Biochemist: This site on the putative monooxygenase ydhR from Pseudonocardia mixes greasy side chains with arginines, across a helix, a loop and a strand. How does a nanobody accommodate both oil and charge?

The target sequence is: MAAMQTFVITFRLHDMTDDGYRALRDELAPAFAELPGLLATVWLADAATGTFGGVHLFTDTGAADAFAESRLFRTVVLCPHLADLRVQRFTVDETTTRRTQPGIRIVPTGAITLWPTAGTRSG

The starting nanobody is: QVQLQESGGGLVQAGGSLRLSCAASGSIFRINFMGWYRQAPGKQRELLASIFGPGEIEYADSVKDRFTISRDNAKNTVYLQINSLKPEDTAVYYCNSGFQTGTNNMDLYWGQGTQVTVSS

Predicted complex (target, then binder):
């Protein structure tokens, strides 16, 4: 029950310019950031095929389930400007994921350094 | 393979009614939601009505008093009753649905559309 979960959501655009999609992302990003249990989101783009999307990581199955039933999720899947929308959900392989995490330097101002590693610096 | 087909459009006089159908065919594990949309010439496609989850229904304000969405799960079909039609309701009407065909994925499919033309 407490396993980390991820959603991979991909789509193409319908009747929406690149600037329109940027405005849509700017509108949606704060709502995603406030989702309970969201650990990270990675926004995807492939301009060559016109494919976009996001990878959304949740702390556990409860948070993932809540997202799948949220108003935000409904807004995305019902959006008339999204075509070929696919939603895939996975349980995270935490052991392998942890072993492949590089050091992360979050932000120089107020930055968080990875703890504790040789040569770790804050910036 | 899953397909959606809209039907029930046509020419109708102002004040008239039509019943649109959106039928899903193919091997379907579960339907997660269905929605009705329309697109008039030169305009963007707009959401009119939706059923989400076990039966949560919402309508766009512009149509909430005139349009009624309903679902027949046994037939994998969603209906849109459109009453008191006005010339500005002239458009191609589309349905969209998210289907699970396995345990982990939901794919969204659009139908081909059905034309509704309202004469004055």
């Amino acid at each position: 029950m407490a396993a980390m979960q991820t959603f991979v959501i991909t789509f193409r655009l319908h009747d929406m310019t690149d600037d329109g999609y940027r405005a849509l992302r700017d509108e949606l990003a704060p709502a995603f950031a406030e989702l309970p249990g969201l650990l990270a989101t990675v926004w995807l783009a492939d301009a060559a095929t016109g494919t976009f999307g996001g990878v959304h990581l949740f702390t556990d199955t409860g948070a993932a389930d809540a997202f799948a039933e949220s108003r935000l999720f409904r807004t995305v899947v019902l959006c008339p400007h999204l075509a070929d929308l696919r939603v895939q959900r996975f349980t995270v392989d935490e052991t392998t994921t942890r072993r492949t995490q590089p050091g992360i330097r979050i932000v120089p101002t107020g930055a968080i350094t990875l703890w504790p590693t040789a040569g770790t610096r804050s910036g | 393979q899953v397909q959606l087909q809209e039907s029930g459009g046509g020419l109708v006089q102002a004040g008239g009614s039509l019943r649109l159908s959106c039928a899903a065919s193919g091997s379907i594990f579960r339907i997660n939601f269905m929605g009705w949309y329309r697109q008039a010439p030169g305009k963007q496609r707009e959401l009119l009505a939706s059923i989400f989850g076990p039966g949560e229904i919402e309508y766009a304000d512009s149509v909430k008093d005139r349009f009624t969405i309903s679902r027949d799960n046994a037939k994998n079909t969603v209906y849109l009753q459109i009453n008191s039609l006005k010339p500005e309701d002239t458009a191609v009407y589309y349905c969209n649905s998210g289907f699970q065909t396995g345990t982990n994925n939901m794919d969204l499919y659009w139908g081909q559309g059905t034309q509704v033309t309202v004469s004055s």

Structural biologist: Every structure and binding effect here comes from computation rather than measurement. Numbering runs sequentially along each chain, not by an antibody scheme.

Biochemist: What does p.Phe52Asp, in the binder's CDR2, do?

Structural biologist: It is predicted to diminish binding greatly. Phe52 lies against Phe73, Arg74 and Val77 of the target helix, whereas the Asp52 candidate cannot be placed reliably. Presumably a small carboxylate cannot replace the ring's broad nonpolar surface. The starting design remains the template, the best so far, on which each candidate is built.

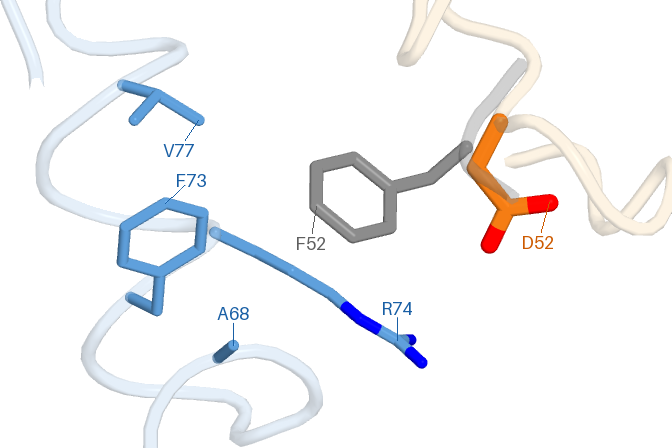
The p.Phe52Asp candidate is overlaid on the earlier pose by target Ala68, Phe73, Arg74 and Val77, with the old side chain gray, the new orange and target residues blue. The close-ups each come from a single predicted structure, whose polar contacts are dashed; only those that persist from model to model count as bonds in the text.

Biochemist: And p.Asp107Arg, in CDR3?

Structural biologist: It ranks far higher and becomes the template. Asp107 rests against target Arg86 and forms a salt bridge with it. Arg107 still touches that residue, but puts like charges close together. Arginines can stack their flat guanidinium groups, though these contacts do not really explain the gain.

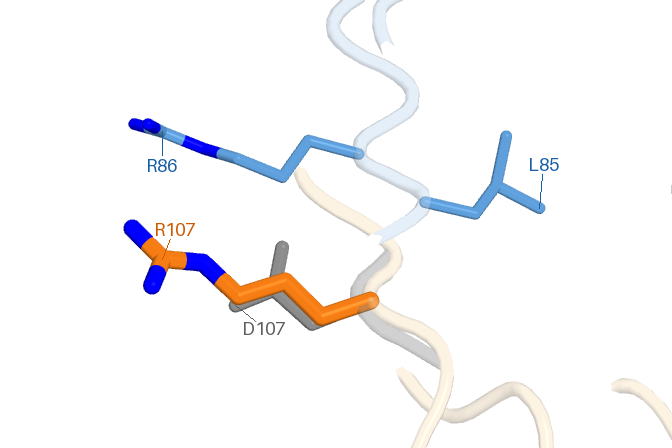
The p.Asp107Arg mutation is shown beside target Leu85 and Arg86.

Biochemist: What about its neighbour, p.Met106Trp?

Structural biologist: That ranks lower. Met106 contacts target Val87, and their backbones share a hydrogen bond. Tryptophan keeps both interactions and also reaches target Phe73, Val77 and Leu85. The extra contacts leave the loss unexplained; perhaps the rigid indole fits less comfortably than flexible methionine.

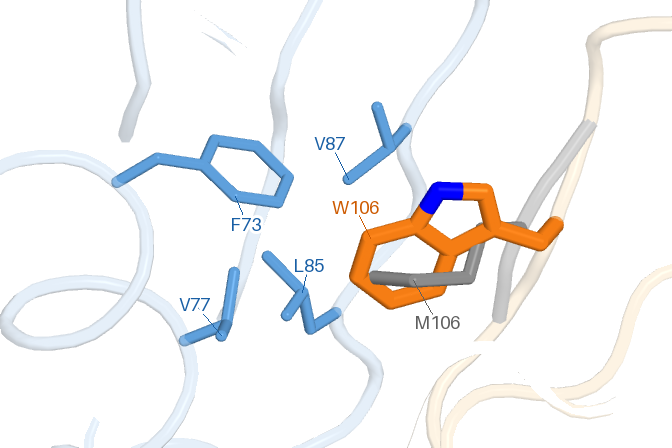
The p.Met106Trp mutation appears among target Phe73, Val77, Leu85 and Val87.

Biochemist: How does p.Asn105Asp fare, in the same loop?

Structural biologist: It is predicted to boost binding, and joins Arg107 in the template. Asn105 only grazes target Val87 and Gln88, while Asp105 forms a salt bridge with target Arg86. The shape hardly changes, so the new charge is the likely cause.

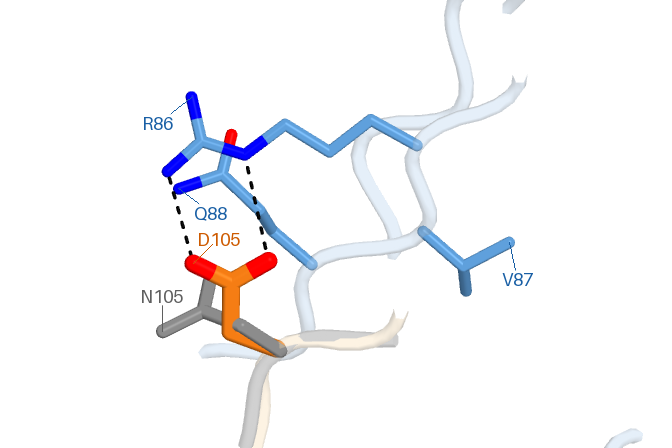
The p.Asn105Asp mutation is drawn with target Arg86, Val87 and Gln88.

Biochemist: Over in CDR1, what comes of p.Phe33Arg?

Structural biologist: The candidate ranks far worse. Phe33 covers target Val77 and Leu78, and arginine reaches the same pair. Those hydrocarbon side chains probably offer nothing to repay the cost of stripping water from a charged group.

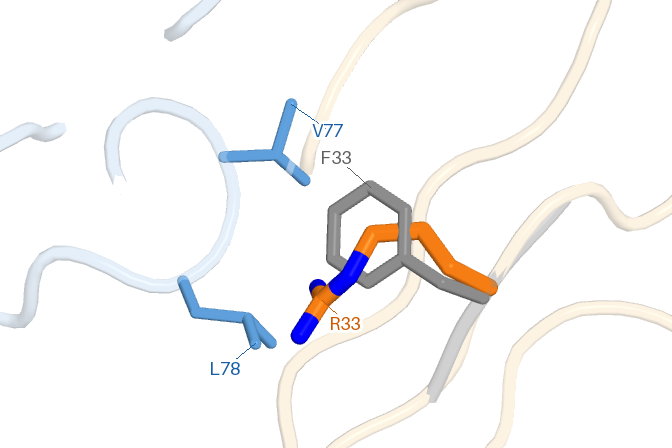
The p.Phe33Arg mutation is shown by target Val77 and Leu78.

Biochemist: And p.Phe33Ser?

Structural biologist: It ranks worse too, though less severely. Serine scarcely reaches target Val77 and loses Leu78. Together, these candidates suggest that uncovering the patch is costly and covering it with a charge costlier still. Phe33 stays.

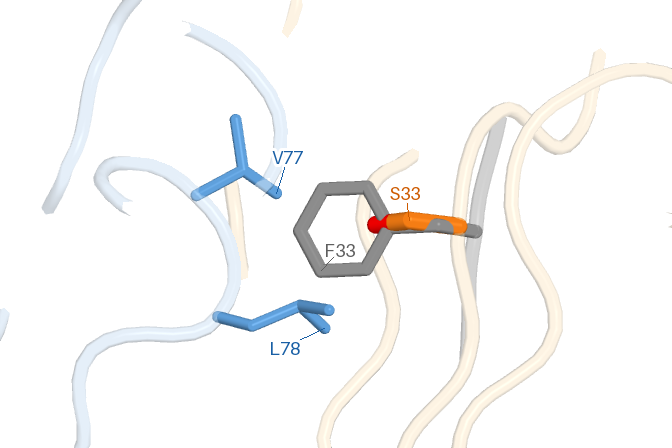
The p.Phe33Ser mutation is shown by target Val77 and Leu78.

Biochemist: Back in CDR3, what does p.Leu108Val do?

Structural biologist: Predicted binding is about unchanged, so the template keeps leucine. Valine gives up target Leu82 but retains both the contact and the backbone hydrogen bond with target Leu85. Contacts gained elsewhere, including binder Met106 with target Val77, may offset those lost.

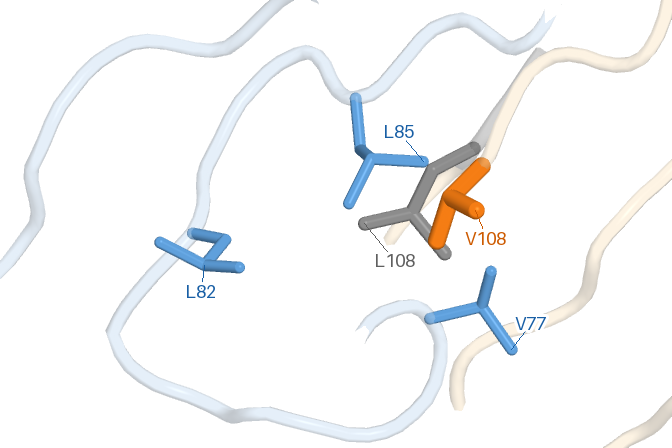
The p.Leu108Val mutation appears with target Val77, Leu82 and Leu85.

Biochemist: What about p.Pro54Asp, in CDR2?

Structural biologist: It ranks level with the template and is not kept. Pro54 has no lasting target contact, while aspartate gains a salt bridge to target Arg74. Binder Glu56 already pairs with that arginine, so a second partner may add little.

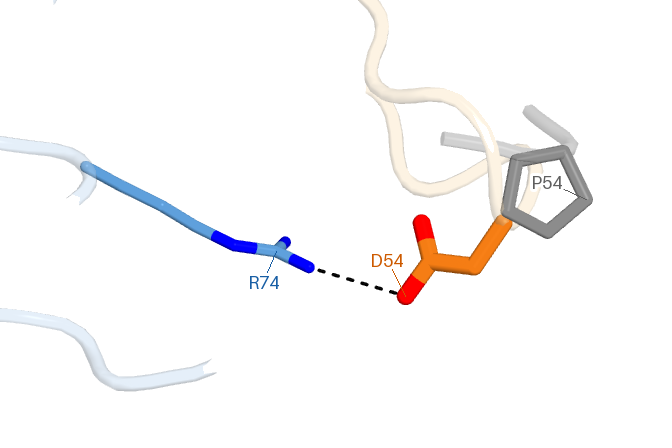
The p.Pro54Asp mutation is drawn beside target Arg74.

Biochemist: How does p.Glu56Asp/p.Thr101Arg/p.Asp105Gly fare, spanning CDR2 and CDR3?

Structural biologist: It ranks far lower. Asp56 keeps the salt bridge to target Arg74, and position 101 makes no persistent contact before or after. Gly105 loses the bridge to target Arg86, and neighbouring binder Asn104 loses its hydrogen bonding to the backbone of target Arg89. Glycine may loosen this stretch, but no single mutation can be blamed.

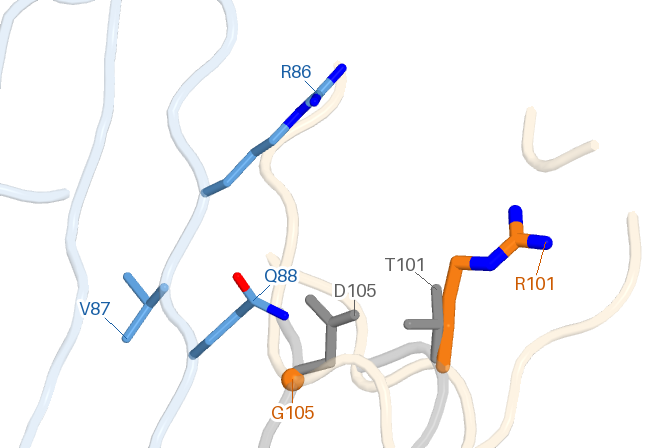
The p.Asp105Gly and p.Thr101Arg mutations are shown with target Arg86, Val87 and Gln88.

Biochemist: And p.Glu56Asp alone?

Structural biologist: The ranking is essentially unmoved, and the template stands. The shorter acid no longer lies along target Arg74 but preserves their salt bridge. By itself, then, it does not account for the previous candidate's fall.

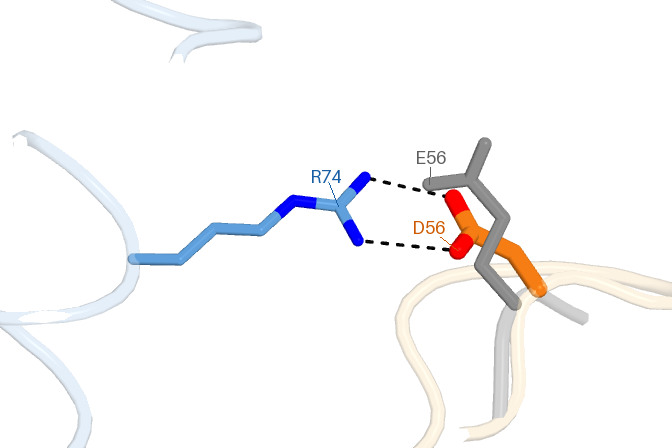
The p.Glu56Asp mutation appears beside target Arg74.

Biochemist: What happens with p.Asp105Trp?

Structural biologist: It is predicted to diminish binding. Tryptophan leans against target Arg86 and Gln88 but cannot form aspartate's salt bridge, and binder Asn104 loses a hydrogen bond to target Arg89. Charge pairing seems worth more here than added surface.

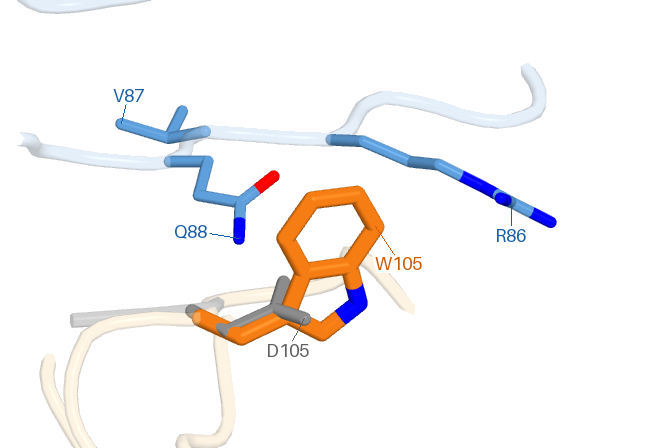
The p.Asp105Trp mutation is drawn with target Arg86, Val87 and Gln88.

Biochemist: Returning to CDR2, what of p.Phe52Lys?

Structural biologist: This one ranks worse. Lysine trades the ring's contacts with target Phe73, Arg74 and Val77 for a salt bridge to target Glu69. Binder Glu56 also loses its bridge to Arg74 and sits near the like charge of Glu69. The new ion pair apparently cannot cover those costs.

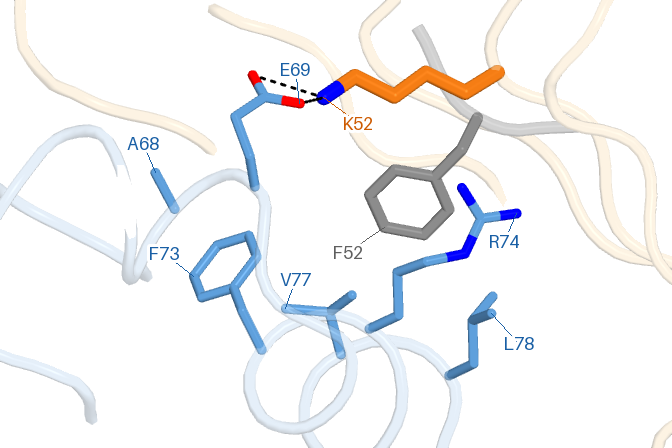
The p.Phe52Lys mutation appears among target Ala68, Glu69, Phe73, Arg74, Val77 and Leu78.

Biochemist: And p.Phe52Tyr?

Structural biologist: It ranks about the same, so Phe52 stays. Tyrosine still meets target Phe73 and Arg74, loses Val77, and adds a hydrogen bond to the backbone of target Ala68. Set against aspartate and lysine, this suggests that the aromatic ring is what counts.

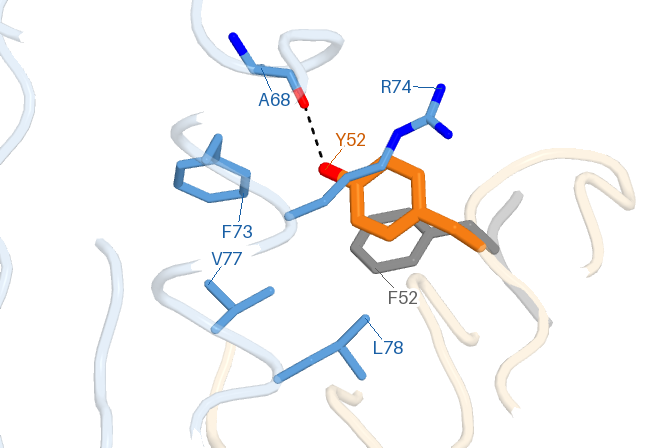
The p.Phe52Tyr mutation is shown with target Ala68, Phe73, Arg74, Val77 and Leu78.

Biochemist: What does p.Glu56Asp/p.Thr103Pro/p.Leu108Val do?

Structural biologist: The combination is predicted to boost binding and becomes the template. Asp56 retains the bridge to target Arg74, and Val108 the backbone bond to target Leu85. Position 103, in CDR3, makes no lasting contact as either residue. Proline might stiffen the loop, and the other two mutations are each neutral alone. But Pro103 never appears by itself, so the credit belongs to the set.

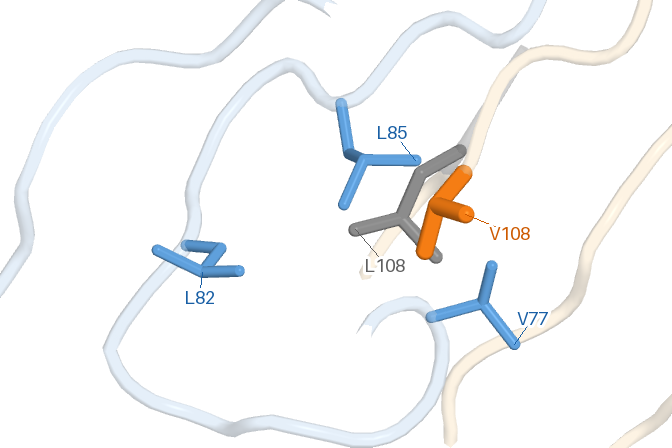
The p.Leu108Val mutation of this candidate is drawn with target Val77, Leu82 and Leu85.

Biochemist: And p.Phe52Trp/p.Pro54Asp/p.Gln100Phe?

Structural biologist: Predicted binding holds roughly steady, and the template is unchanged. Phe52 now contacts target Arg74 and Leu78, and tryptophan adds Val77. Asp54 merely brushes Arg74, while CDR3 position 100 has no stable contact either way. This fits a tolerance for aromatics at 52, although opposing effects could be cancelling.

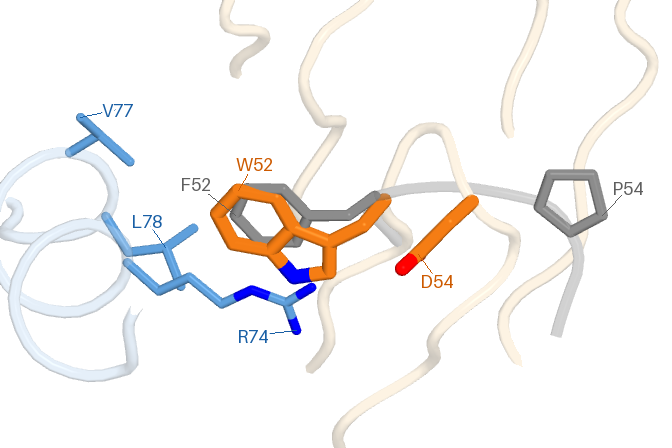
The p.Phe52Trp and p.Pro54Asp mutations appear with target Arg74, Val77 and Leu78.

Biochemist: Which design comes out best overall?

Structural biologist: The one carrying p.Glu56Asp/p.Thr103Pro/p.Asn105Asp/p.Asp107Arg/p.Leu108Val. It ranks far higher than the start, and its interface is predicted with confidence.

Its sequence is: QVQLQESGGGLVQAGGSLRLSCAASGSIFRINFMGWYRQAPGKQRELLASIFGPGDIEYADSVKDRFTISRDNAKNTVYLQINSLKPEDTAVYYCNSGFQTGPNDMRVYWGQGTQVTVSS

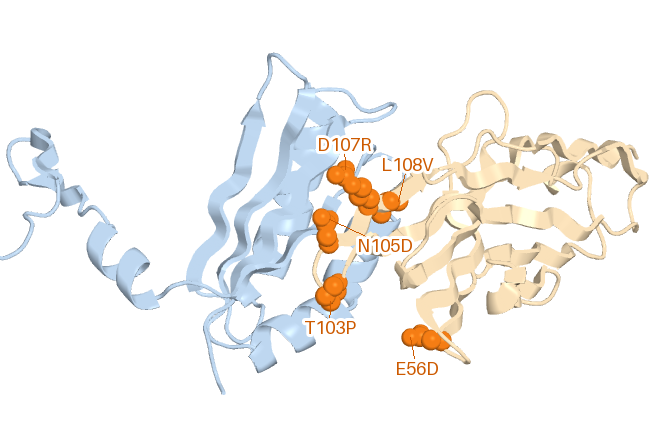
The whole final complex shows the target in pale blue and the binder in pale orange, with side chains that differ from the start as orange spheres.

Biochemist: So what does this target want from a binder?

Structural biologist: At the target helix, the predictions favor nonpolar cover around Val77 and Leu78, from phenylalanine at binder position 33 and an aromatic ring at 52. Binder framework residues Tyr37, Arg45, Leu47, Ser50 and Trp110 gather around target Leu78 and Pro80, though none is varied. Acids at binder positions 56 and 58 pair with target Arg74 and Arg71 respectively, and either length serves at 56.

Along the target strand, binder residues 104, 106 and 108 bond backbone to backbone with target Arg89, Val87 and Leu85. There the predictions favor aspartate at 105 facing target Arg86, methionine at 106, arginine at 107 despite the like charge, and leucine or valine at 108. Pro103 is favored in company with Asp56 and Val108. They disfavor charges at 33 or 52, serine at 33, and tryptophan at 105 or 106, and they do not reward every extra contact or salt bridge.